Researcher: The target is bacterial 6-carboxytetrahydropterin synthase, with this sequence: MNSTRSIFITFQREGIHCWPDAIQHQGVEFLAHPHRHMFHFKVELEVKHNDREVEFILLKRELSGLYDEGVLKLDKKSCEMLAEELVGYVVNHYPCRRLAVEVSEDGENGARILCNT

The starting minibinder is: MSEKGLSREEKIERLAKRARKAIKRLRKAGEEEIDYAGIAVKLRDKSDLPLSAYFELLDAIKKLEQ

Modeller: Every structure and binding effect discussed here is a computed prediction, and none has been measured.

Researcher: What happens with serine in place of Ala37, in the binder's second helix?

Modeller: Predicted binding is stronger, and this mutant becomes the best design so far. Like the alanine, the serine rests against the target's Gly88. A small side chain plausibly suits that close approach, but the unchanged contact doesn't explain the gain.

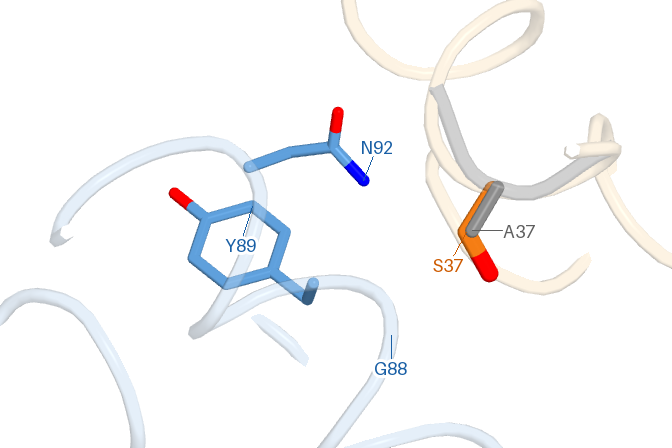
Serine in place of Ala37 near the target's Gly88, with the old side chain gray, the new one orange and target residues blue. Here and below, any dashes link polar atoms that lie close in one sampled model; only those that persist from model to model count as bonds in the text.

Researcher: Keeping Ser37, what about alanine in place of Tyr54, in the third helix?

Modeller: Computed binding goes down sharply. The tyrosine lies against the target's Leu66 and Tyr89, whereas the mutant has no reliable bound arrangement. A methyl group probably leaves too much of that hydrophobic surface uncovered, so Tyr54 stays.

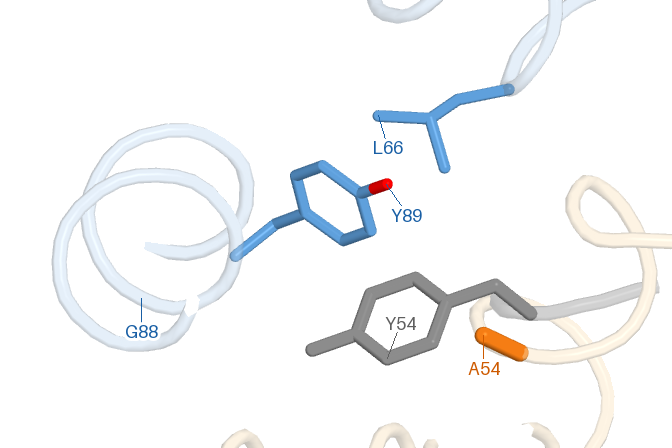
Alanine in place of Tyr54, overlaid on the earlier pose, with the target's Leu66 and Tyr89.

Researcher: And tyrosine in place of Phe55, with glutamate in place of Asp59, both in the third helix?

Modeller: The pair is predicted to be very harmful and is dropped. Phe55 nestles against the target's Leu66, Tyr67 and Glu85, while Asp59 forms a salt bridge with the target's Lys77, near the like-charged Glu85. The mutant cannot be placed with confidence. Either the added hydroxyl or the longer acid could be responsible.

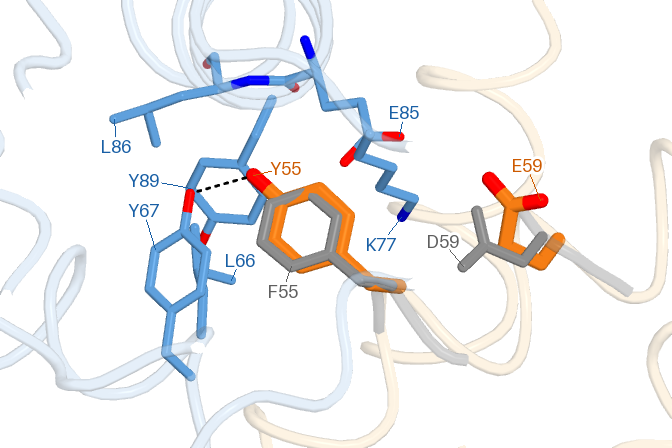
Tyrosine in place of Phe55 and glutamate in place of Asp59, with the target's Leu66, Tyr67, Lys77 and Glu85.

Researcher: How about tyrosine in place of Leu51 and histidine in place of Tyr54, along that same helix?

Modeller: Predicted binding is much weaker, so neither is kept. Leu51 touches the target's Glu62, Gly65, Leu66 and Tyr89. The tyrosine loses Tyr89, while His54 retains the old ring's partners. The binder's Ser52 gains a backbone hydrogen bond to Gly65, but Ser37 leaves Gly88 and the salt bridge to Lys77 breaks, suggesting that the binder shifts.

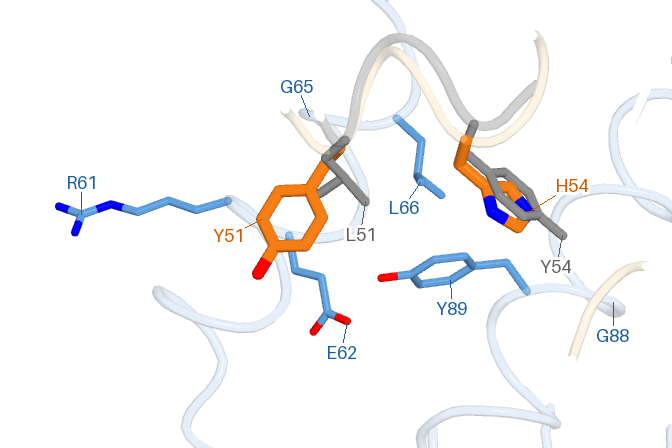
Tyrosine in place of Leu51 and histidine in place of Tyr54, with the target's Glu62, Gly65, Leu66 and Tyr89.

Researcher: What about isoleucine in place of Ala16, in the first helix, with tyrosine in place of Phe55?

Modeller: This is expected to reduce affinity greatly, and is set aside. Ala16 makes no consistent target contact, and the mutant has no dependable pose. Both mutants with Tyr55 fare badly, so its hydroxyl may fit poorly by the target's Leu66, Tyr67 and Glu85, though neither isolates it.

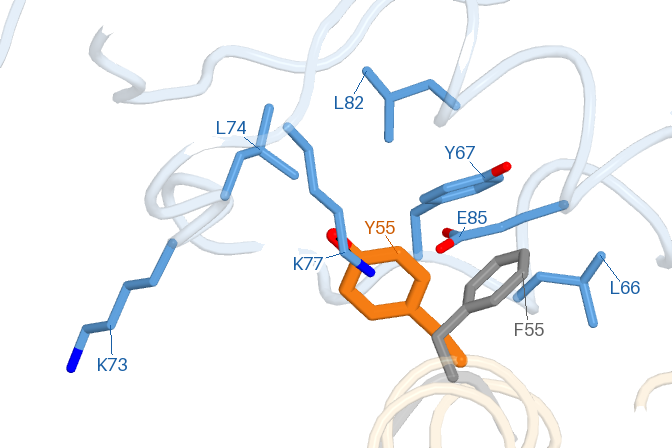
Tyrosine in place of Phe55, with the target's Leu66, Tyr67 and Glu85.

Researcher: And phenylalanine in place of Tyr54, with isoleucine in place of Phe55?

Modeller: Together they are predicted to be harmless, with no clear gain, so the best design so far stands. Both hydrophobic side chains keep their predecessors' partners, suggesting that the Tyr54 hydroxyl is dispensable. The binder's Arg8 and Ser52 move their polar contacts from the target's Glu69 to Asp68, and Ser52 adds a backbone hydrogen bond to Gly65.

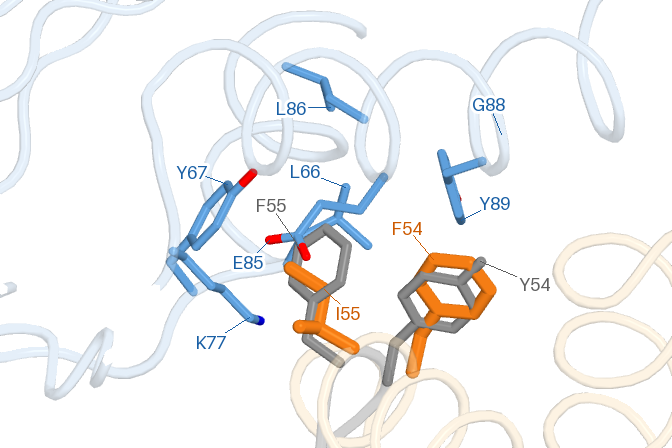
Phenylalanine in place of Tyr54 and isoleucine in place of Phe55, with the target's Leu66, Tyr67, Glu85 and Tyr89.

Researcher: What of lysine in place of Leu51, with aspartate in place of Tyr54?

Modeller: They are predicted to diminish binding severely and are discarded. Both original residues cover the target's Leu66 and Tyr89, and no convincing complex emerges without them. Burying charges against that greasy surface is probably costly, though their separate effects are unknown.

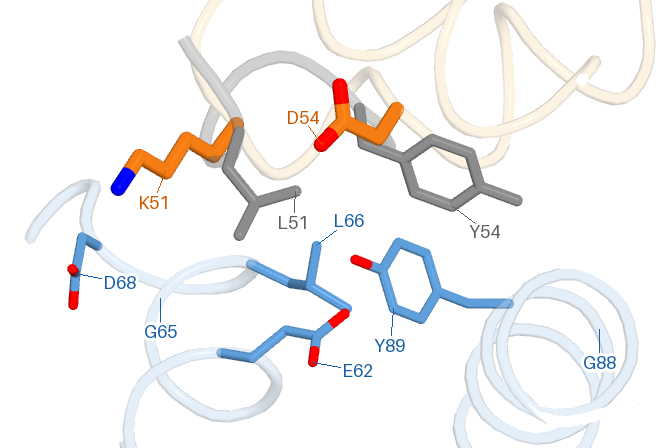
Lysine in place of Leu51 and aspartate in place of Tyr54, with the target's Glu62, Leu66 and Tyr89.

Researcher: In the second helix, what does tyrosine in place of Val41 do?

Modeller: Computed binding goes down steeply, so valine stays. It sits against the target's Asn92 and His93, while the tyrosine mutant finds no trustworthy pose. The ring may be too bulky for the space.

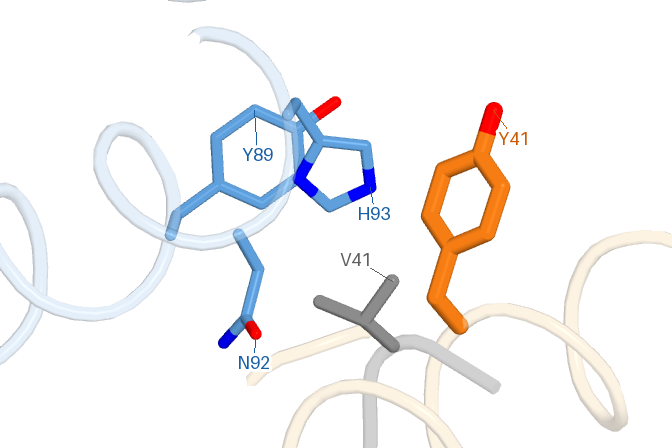
Tyrosine in place of Val41, with the target's Tyr89, Asn92 and His93.

Researcher: And isoleucine in place of Val41?

Modeller: That is predicted to be helpful, and it joins Ser37 in the best design so far. Isoleucine keeps the target's Asn92 and His93 and also reaches Tyr89, although the binder's Leu51 loses touch with Glu62. The extra carbon seems to extend the hydrophobic contact without crowding it.

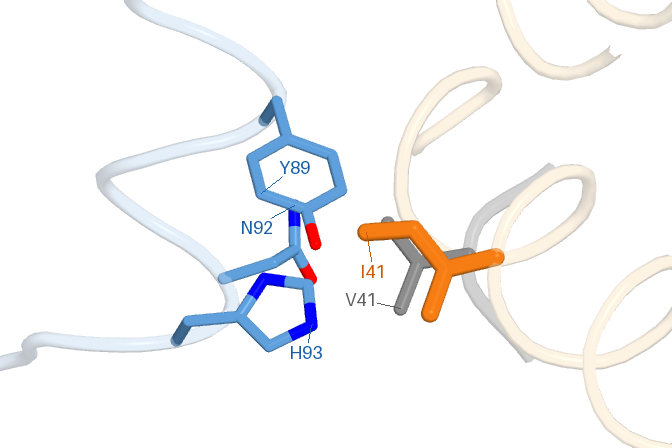
Isoleucine in place of Val41, with the target's Tyr89, Asn92 and His93.

Researcher: On that design, what about asparagine in place of Ser52, in the third helix, with histidine in place of Tyr54?

Modeller: The pair is expected to enhance affinity, and both are carried forward. Ser52 touches the target's Asp68 and Glu69, hydrogen bonding to the latter. Asn52 bonds to Asp68 instead, a natural pairing of amide and carboxylate, and the binder's Arg8 loses its salt bridge to Glu69. His54 still lays a ring against Leu66 and Tyr89.

Neither replacement can take the credit alone. Still, histidine's tolerance here suggests that Tyr51 was the problem in their earlier pairing.

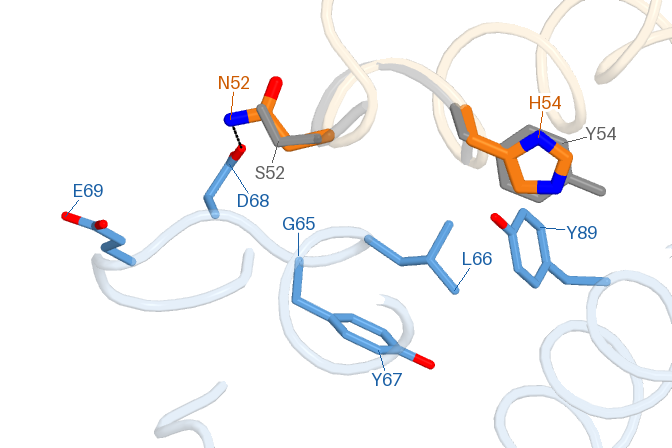
Asparagine in place of Ser52 and histidine in place of Tyr54, with the target's Leu66, Asp68, Glu69 and Tyr89.

Researcher: What if glutamate goes in place of His54?

Modeller: Predicted binding is far weaker, so histidine remains. Its ring covers the target's Leu66 and Tyr89, and with glutamate the docking becomes uncertain. A flexible, charged side chain is probably a poor substitute for a flat ring there.

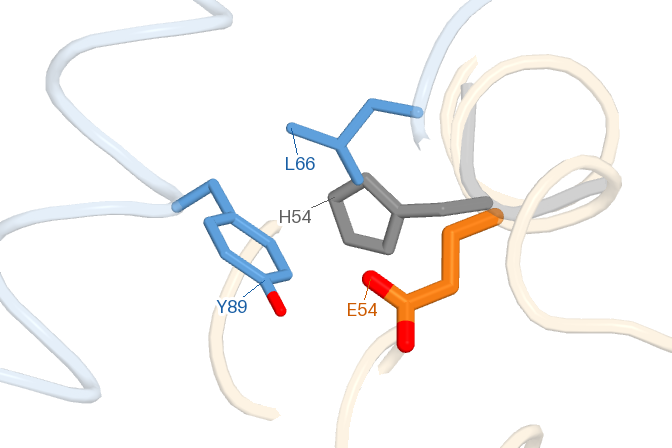
Glutamate in place of His54, overlaid on the earlier pose, with the target's Leu66 and Tyr89.

Researcher: Further along the third helix, how does phenylalanine in place of Leu58 fare?

Modeller: It is predicted to be harmful and isn't kept. Either side chain only grazes the target's Glu85. The binder's Asn52 gains contact with Asp68, including a hydrogen bond to its backbone, but the binder's Glu56 comes near the target's Glu69. That repulsion might contribute.

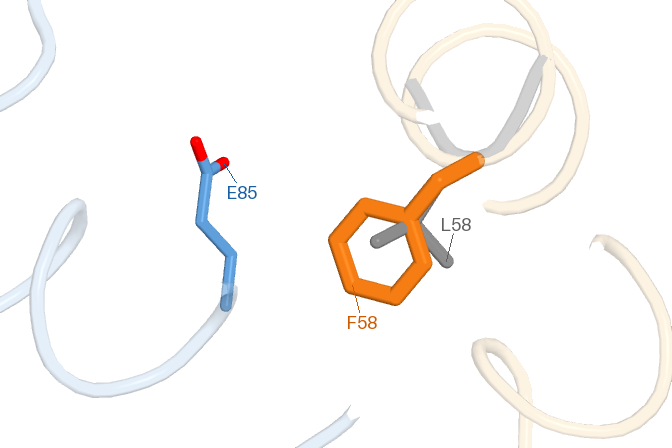
Phenylalanine in place of Leu58, with the target's Glu85.

Researcher: And methionine in place of Leu58?

Modeller: Computed binding goes down, so leucine stays. Methionine also just brushes the target's Glu85. New hydrogen bonds run from the binder's Ser37 to the backbone of Gly88 and Tyr89, and from Asn52 to that of Asp68, so the contacts don't account for the loss.

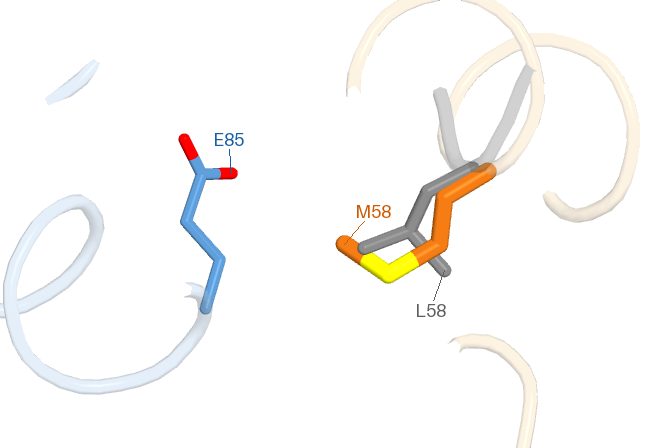
Methionine in place of Leu58, with the target's Glu85.

Researcher: What about leucine in place of Phe55, with tyrosine in place of Leu58?

Modeller: This mutant is expected to reduce affinity substantially and is dropped. Leu55 keeps the target's Leu66, Tyr67 and Glu85, and Tyr58 meets Glu85 more fully. The binder's Arg8 regains its salt bridge to Glu69 and Asn52 bonds to the Asp68 backbone, but Glu56 again approaches Glu69. Losing Leu58 may contribute, as it is unfavorable in the single mutants too.

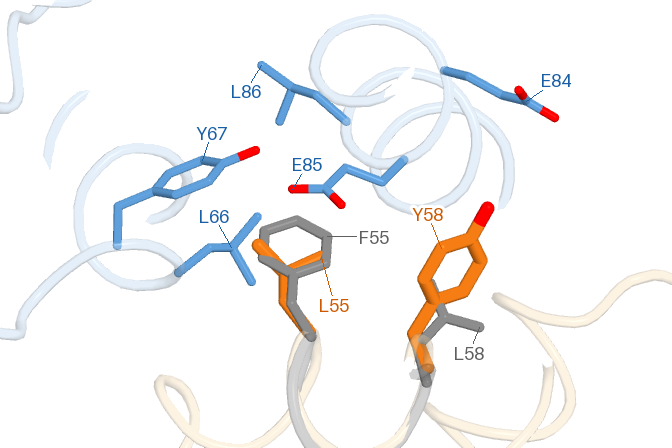
Leucine in place of Phe55 and tyrosine in place of Leu58, with the target's Leu66, Tyr67 and Glu85.

Researcher: And valine in place of Phe55, alone?

Modeller: It is predicted to diminish binding drastically, so phenylalanine stays. No credible pose remains. Valine is probably too short to span the target's Leu66, Tyr67 and Glu85, which the larger isoleucine manages alongside Phe54.

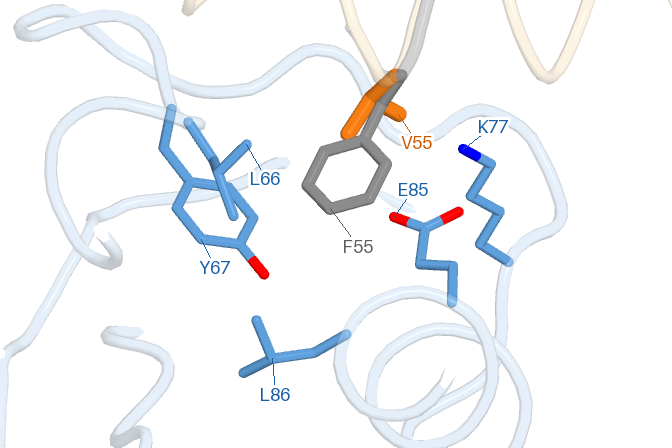
Valine in place of Phe55, overlaid on the earlier pose, with the target's Leu66, Tyr67 and Glu85.

Researcher: What does glutamine in place of Ile41 do?

Modeller: Predicted binding is much weaker, and isoleucine is retained. Glutamine touches only the target's His93, giving up Tyr89 and Asn92. The binder's Ser37 also leaves Gly88, though Asn52 settles against Asp68. A polar amide seems unable to supply the compact hydrophobic contact.

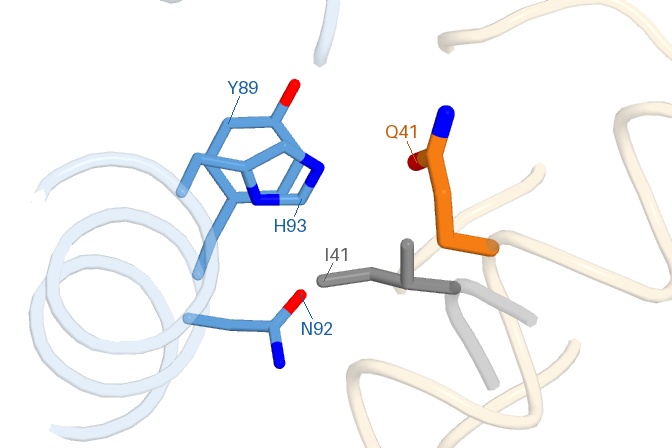
Glutamine in place of Ile41, with the target's Tyr89, Asn92 and His93.

Researcher: Which design is best overall?

Modeller: The one with Ser37, Ile41, Asn52 and His54. Its predicted binding is far stronger than the starting design's, and its interface is modelled with confidence. Its sequence is: MSEKGLSREEKIERLAKRARKAIKRLRKAGEEEIDYSGIAIKLRDKSDLPLNAHFELLDAIKKLEQ

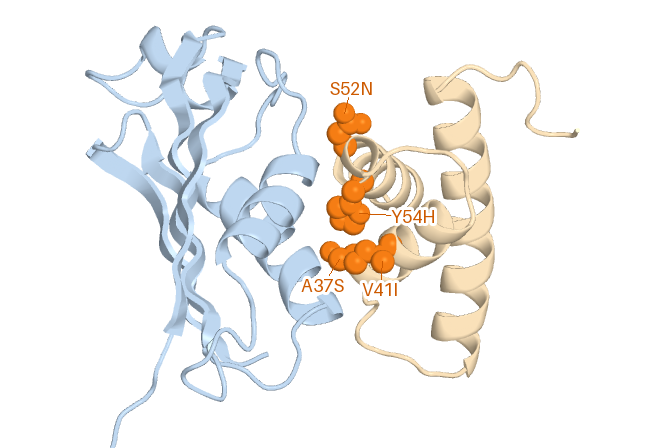
The final complex, with the target pale blue, the binder pale orange and side chains that differ from the start as orange spheres.

Researcher: So what does this target want from a binder?

Modeller: The predictions favor covering the target's Leu66 and Tyr89 with leucine at binder position 51 and a ring at 54, whether histidine, tyrosine or phenylalanine. Position 55 needs a sizeable hydrophobic side chain against Leu66, Tyr67 and Glu85, with phenylalanine best supported. They also favor isoleucine at 41, against Tyr89, Asn92 and His93, serine at 37 beside Gly88, and leucine at 58.

Around that core, the binder's Asn52 hydrogen bonds to Asp68, Asp35 hydrogen bonds to Asn92, and Asp59 pairs with Lys77, though none is tested alone.

The predictions argue against alanine or an acid at 54, valine at 55, and tyrosine or glutamine at 41. Tyrosine at 51 or 55 and lysine at 51 also look unfavorable, but only on the evidence of combined replacements.